# Mutations in a minibinder against a DUF2147 domain-containing protein

The target was a DUF2147 domain-containing protein from Hyphomicrobiales.

Target sequence: MIDLLASSIVAVFTGLLSGPSAMATPFGIWQRADAQIEARFYPCGDKLCARVTAAKDKTARVRSGTALIQSAAKTGHNMWEGPVLDIDSSRTVAGVITLQGSETLSLKGCTATVFCRIDTWHRVK

Starting binder sequence: NEIREEFLRLLRELAEANEENGESNGDSREKLLKMLERGELSEEKMEEYIEIMKEEIEIVRRKQQ

The predicted pose of the binder on its target:
Amino acid sequence: MIDLLASSIVAVFTGLLSGPSAMATPFGIWQRADAQIEARFYPCGDKLCARVTAAKDKTARVRSGTALIQSAAKTGHNMWEGPVLDIDSSRTVAGVITLQGSETLSLKGCTATVFCRIDTWHRVK
Amino acid sequence: NEIREEFLRLLRELAEANEENGESNGDSREKLLKMLERGELSEEKMEEYIEIMKEEIEIVRRKQQ
């Protein structure tokens, strides 16, 4: 009985593996997980750029149009590295951007190479 | 001595603040403690890191509100 149920579940998973999410790109509109900042991620030559498109008044001190990522070079599959504006400290830090599937983006920023924070971003569009 | 004690206190406080946010920073803490043990952190570098940690703790706490 348990084996029959497991076989049925496997068949359903086979259908999920052929979904459209197999094509992942960092480009589009993304929102930071705390919902305070939205940004457009877009190609700038062969690199990754991002600019703020919306910010809430109470917690964000940046405005629409502020450059979040000015030119991050691709350093691996789904990975980019370059200077990133750390909105919370208003400083430019060393950033690592990692695309984790089509709907999640990790932005890691490090000060003095050892003090790192990771912000999760979710795709809006 | 006083600077070393402050460095260790802030490093512990930052690690605790990051754990409350569900973030792991244990590798960074262990690396810094090894550097301190090996004498690889000058007093000037410890003072620099103290100021960075104070700012990081404030940011982490502000995000929890």

Nothing was measured in the laboratory; all structures and effects on binding were computed.

## 1. I52S and E56A

In the binder's third helix, I52 packed against target T111 and F115, while E56 formed a salt bridge with target R117 near the like-charged D86. Mutating both was a probable large impairment, and the starting design remained the reference. The mutant could not be placed reliably on the target. Losing either hydrophobic bulk or charge pairing could have been responsible.

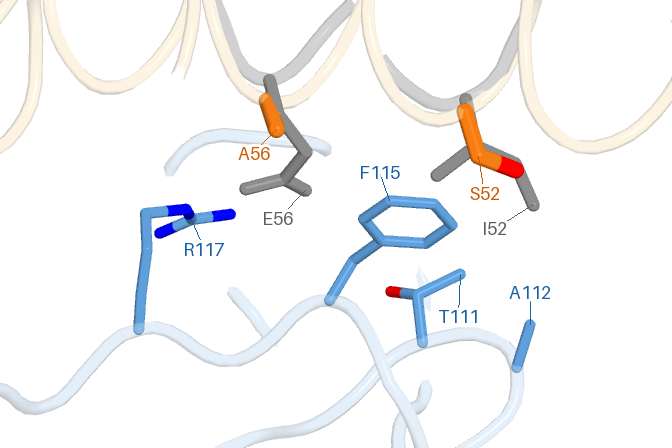
I52S and E56A on the earlier design's pose near target T111, F115 and R117, with old side chains gray, new ones orange and target residues blue. Dashes in these pictures mark polar contacts in a single prediction; the description keeps to bonds found in a majority of the models.

## 2. E55Y

Binder E55, also in helix 3, formed a salt bridge with target R91. The modelled complex suggested that E55Y greatly loosened binding. No dependable pose emerged, plausibly because a bulky, neutral ring could not replace the acid facing the arginine.

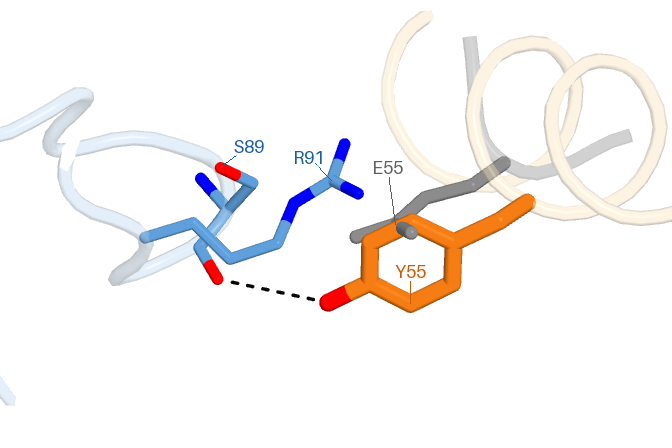
E55Y beside target S89 and R91.

## 3. I52A

This mutation shortened only the binder residue lying against target T111 and F115. Introducing I52A was predicted to lower binding sharply. The binder's placement became uncertain, suggesting that a methyl group was too small to fill this hydrophobic contact.

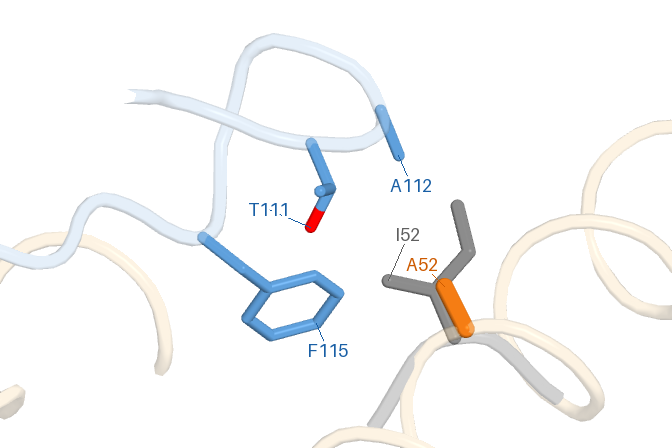
I52A beside target T111, A112 and F115.

## 4. E23Q

Binder E23 lay in a loop, without persistent target contact. If tested, E23Q was expected to come out ahead, and it became the reference. Q23 hydrogen-bonded to the backbone of target I118, probably helped by an amide's ability to donate a hydrogen bond, which a carboxylate lacks. Binder R62 lost both its backbone hydrogen bond to target D88 and its proximity to the like-charged target R61.

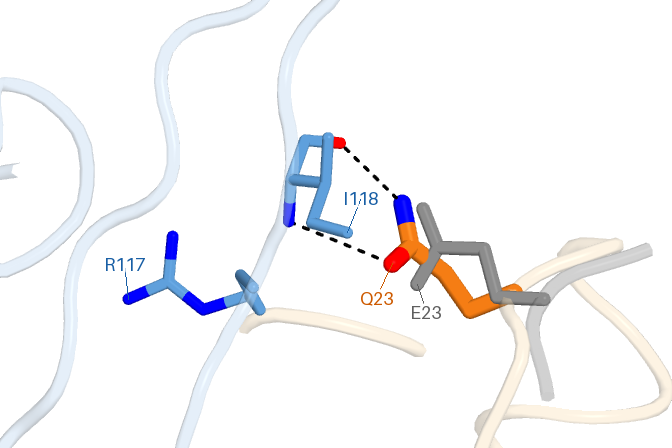
E23Q beside target R117 and I118.

## 5. L14Y, E44K and V60L

Binder L14, in helix 1, packed against target F115. In helix 3, V60 grazed target R117 and E44 had no regular partner. The predicted result for the triple mutant was a gain in binding, and all three mutations were carried forward. Y14 stayed against target F115, L60 and Q23 now packed against target R117, and K44 remained unengaged. Aromatic packing and leucine's longer reach may both have helped, but their shares were not separated here.

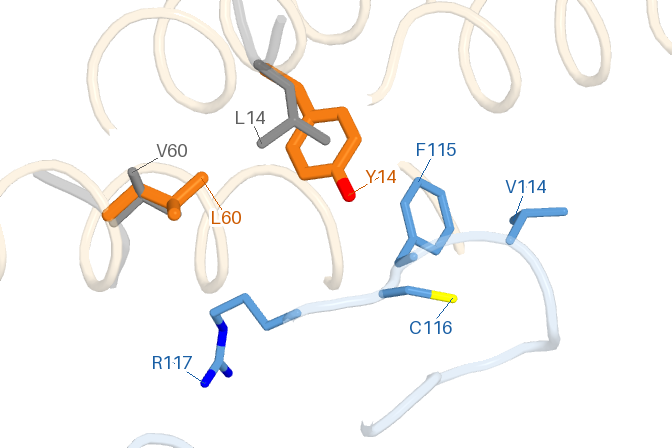
L14Y and V60L beside target V114, F115, C116 and R117.

## 6. Q23I

Binder Q23 rested on target R117 and hydrogen-bonded to the I118 backbone. In predicted binding, the Q23I mutant was severely impaired. I23 made no lasting contact, and binder L60 also left target R117. The loop apparently needed a polar group that isoleucine could not supply.

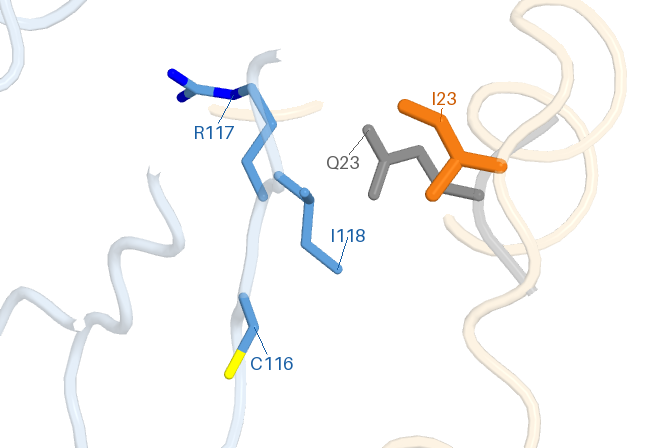
Q23I beside target C116, R117 and I118.

## 7. Y49E, E56P and L60P

Along binder helix 3, Y49 touched target A112 and F115, E56 paired with target R91 and R117, and L60 lay against R117. Together, the mutations were a probable major impairment. No reliable complex was obtained. Prolines could have disrupted the helix, and glutamate was a poor match for a hydrophobic surface, but neither effect was isolated.

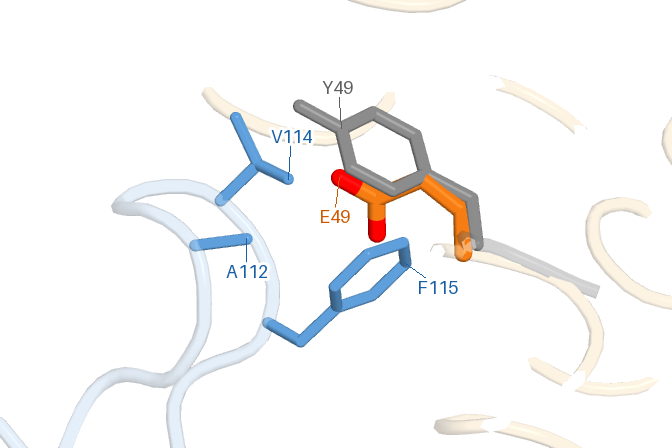
Y49E on the earlier design's pose, beside target A112, V114 and F115.

## 8. Y14E, N18M and E56Y

Binder Y14 contacted target F115, N18 in the same helix brushed target C116, and E56 bridged target R91 and R117. Modelling suggested that this mutant bound far more loosely than the reference. Its pose was unresolved. Placing a charge beside target F115 and removing the acid from the arginines were both plausible causes.

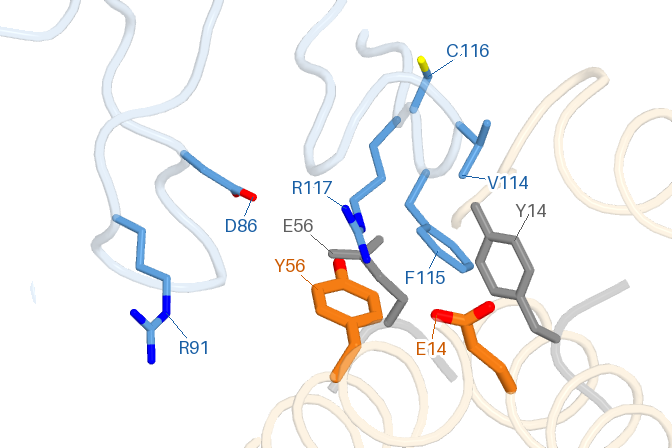
E56Y and Y14E near target D86, R91, F115 and R117.

## 9. Y14L and Q23E

These mutations restored the starting residues where binder Y14 met target F115 and Q23 met target R117 and I118. Introducing them was expected to lower binding substantially. L14 still packed against F115, but E23 only skimmed R117 and I118. The missing backbone hydrogen bond probably contributed, consistent with the earlier predicted gain from E23Q alone.

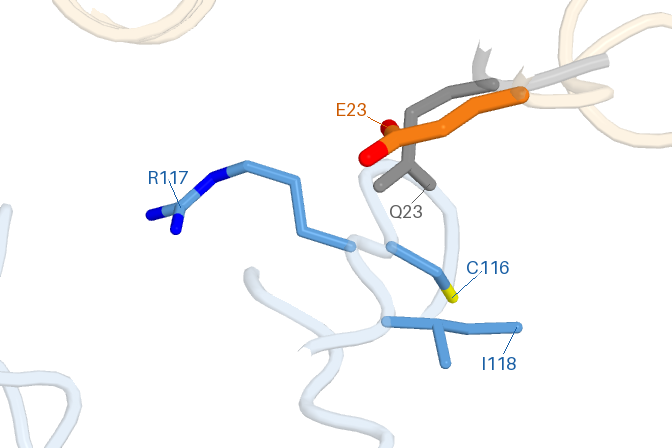
Q23E beside target C116, R117 and I118.

## 10. I52E, E55Y and R62Y

Binder I52 lay against target T111 and F115, E55 paired with target R91, and R62 lightly touched target D88. In a test, this mutant was expected to fall far behind the reference. It had no trustworthy pose. E55Y had already been damaging alone, and a charge at hydrophobic position 52 may have compounded it; the effect of R62Y remained unknown.

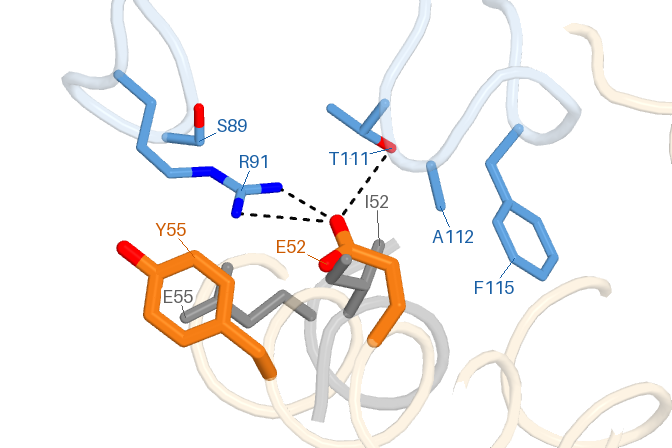
I52E and E55Y near target R91, T111 and F115.

## 11. Y14M and L32W

Binder Y14 touched target F115, while L32, in helix 2, covered target V114 and F115. The computed result was a large loss of binding relative to the reference. The binder found no well-defined position. Tryptophan may have crowded the site, although losing the ring at position 14 could also have mattered.

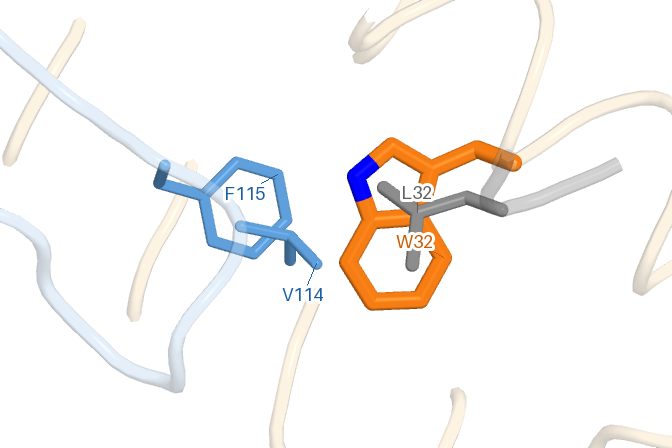
L32W beside target V114 and F115.

## 12. Y14W and E56Y

These mutations enlarged the binder's ring against target F115 and replaced its acid facing target R91 and R117. The mutant's predicted binding was heavily impaired. W14 retained the F115 contact, while Y56 packed against target T111 and R117 and hydrogen-bonded to T111. Binder Q23 exchanged its hydrogen bond to the target I118 backbone for one to D119, and binder K63 lost its salt bridge with D119. The new contacts apparently did not compensate for those displaced.

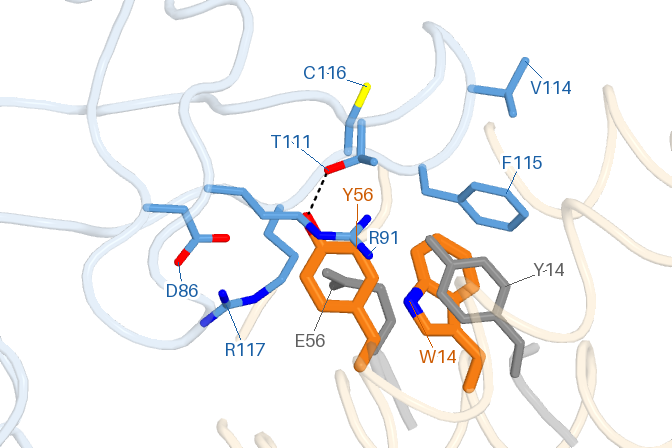
E56Y and Y14W near target R91, T111, F115 and R117.

## 13. E55D

This mutation shortened the binder acid paired with target R91. It was a probable wash for binding, and the reference kept E55. D55 preserved the salt bridge. Together with E55Y, this suggested that charge mattered more here than exact length.

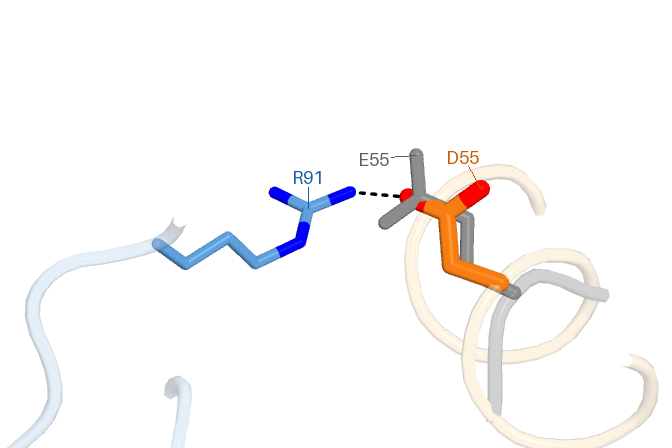
E55D beside target R91.

## 14. Q23K and E56L

Binder Q23 engaged target R117 and the I118 backbone, and E56 paired with target R91 and R117. The modelled complex suggested that the two mutations loosened binding greatly. K23 had no stable contact, L56 packed against target F115, and binder N21 took up a hydrogen bond to the I118 backbone. Removing an acid and adding a base near target R117 may have been electrostatically unfavorable.

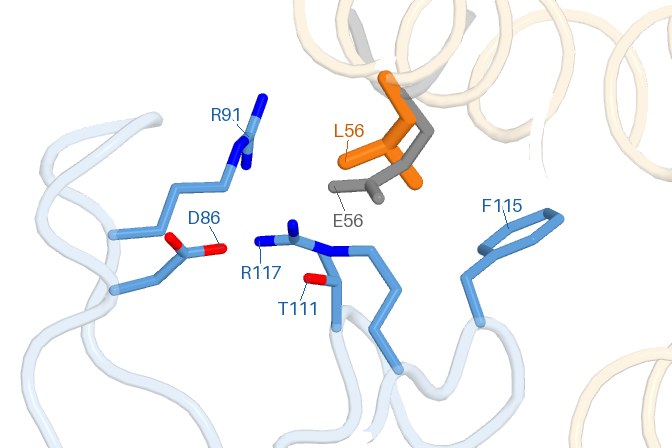
E56L near target D86, R91, F115 and R117.

## 15. N18M and Q64A

Binder N18 brushed target C116, and Q64, near the C terminus, had no consistent contact. Introducing both mutations was predicted to raise binding, and this mutant became the reference. M18 still only grazed C116 and A64 remained unengaged, so the contacts did not explain the gain. Both new residues favor helices, which may have steadied the binder.

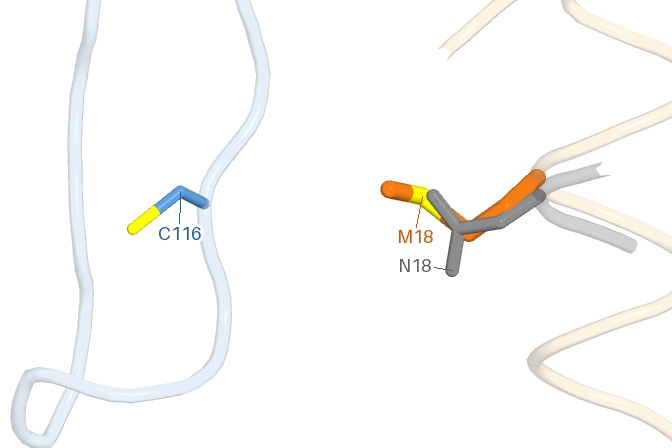
N18M beside target C116.

## 16. S24G, M53F and K63Q

Binder S24 was a loop residue without a regular partner, M53 packed against target F115, and K63 formed salt bridges with target D88 and D119 near the like-charged R32 and R117. If tested, the mutant was expected to trail the reference. G24 stayed unengaged, F53 kept the F115 contact, Q63 only hydrogen-bonded to D88, and binder I52 left target T111. Lost charge pairing or disturbed packing could have accounted for the decline.

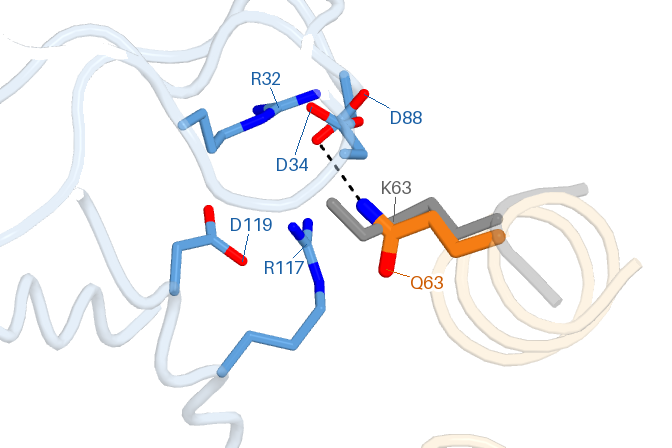
K63Q near target R32, D88, R117 and D119.

## 17. M53Y

This mutation changed only M53, in binder helix 3 against target F115. The predicted result was a large loss of binding. Y53 still touched F115 and binder Y14 gained a hydrogen bond to the target C116 backbone, but binder L32 lost contact with F115. A rigid ring probably crowded a cluster that flexible methionine fitted, as may also have happened with M53F.

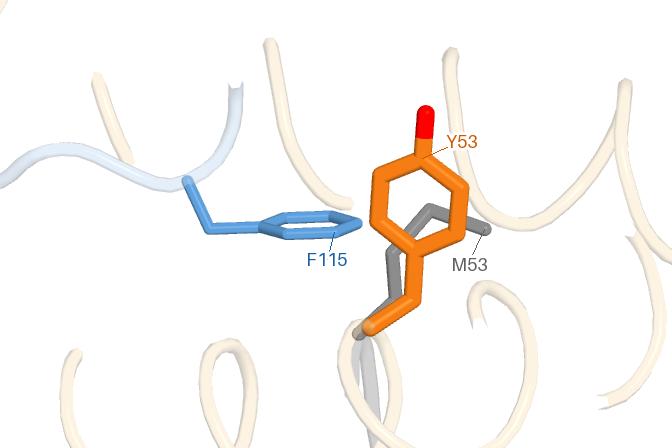
M53Y beside target F115.

## 18. Y14L

Here the binder's tyrosine against target F115 reverted to leucine alone. In modelled binding, the mutant was impaired. L14 kept that contact and binder S28 packed against target V114, but binder Q23 no longer rested on target R117. Tyrosine thus appeared to contribute in its own right, perhaps by also supporting the nearby loop.

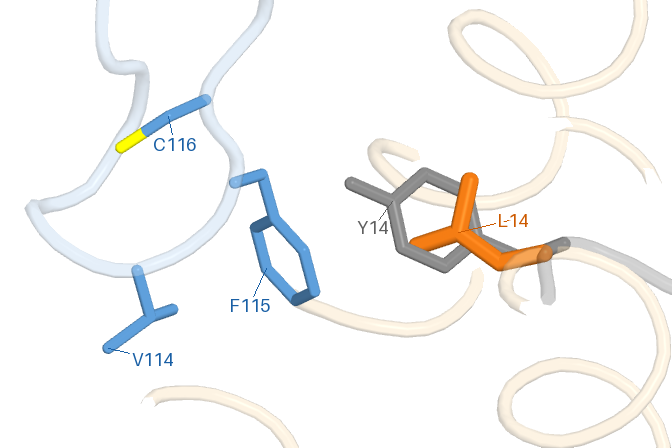
Y14L beside target V114, F115 and C116.

## 19. L11F and N25V

Neither binder L11, in helix 1, nor N25, in the loop, made sustained target contact. The pair was a probable wash for binding and was not retained. Both new residues stayed unengaged, which likely explained the indifference, although binder S28 gained packing against target V114.

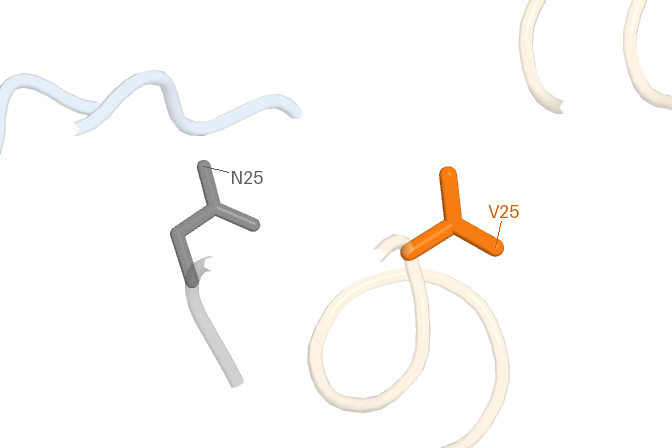
N25V, with the old binder laid onto the new pose and no target residue close enough to draw.

## The final design and the target's preferences

The best design was mutant 15, carrying L14Y, N18M, E23Q, E44K, V60L and Q64A. It had a confidently modelled interface and was predicted to bind far better than the starting design.

Final binder sequence: NEIREEFLRLLREYAEAMEENGQSNGDSREKLLKMLERGELSEKKMEEYIEIMKEEIEILRRKAQ

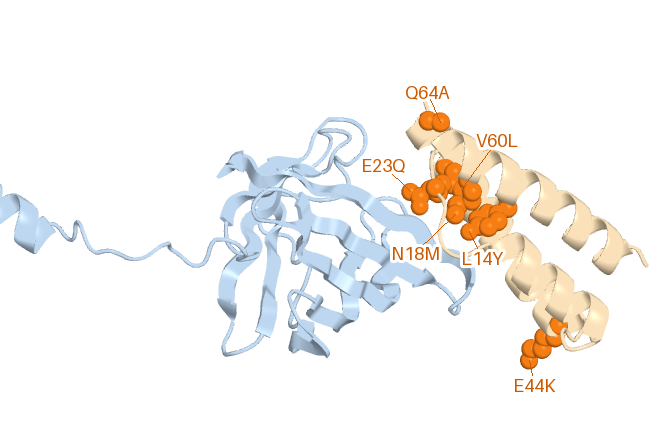
The final complex, with the target pale blue, the binder pale orange and side chains differing from the start as orange spheres.

The predictions favored a closely fitted hydrophobic cluster around target V114 and F115, formed by binder Y14, L32, Y49, I52 and M53. Tyrosine was preferred to leucine at position 14, isoleucine to alanine at 52, and methionine to tyrosine at 53. Binder S28 hydrogen-bonded to the backbone of target V114, K31 packed against that residue, and I59 covered target D88 and S89.

Around this cluster, they favored glutamine at binder position 23 for the target I118 backbone and either acid at 55 for target R91. Support for E56 and L60 against target R117, and for K63 against target D88 and D119, was less direct because these positions changed only in combinations. The changes to avoid were shrinking I52, putting a ring at 53 or 55, and replacing Q23 with a hydrophobic or charged residue. Combined mutants also argued against charges in the cluster, tryptophan at 32 and prolines in helix 3.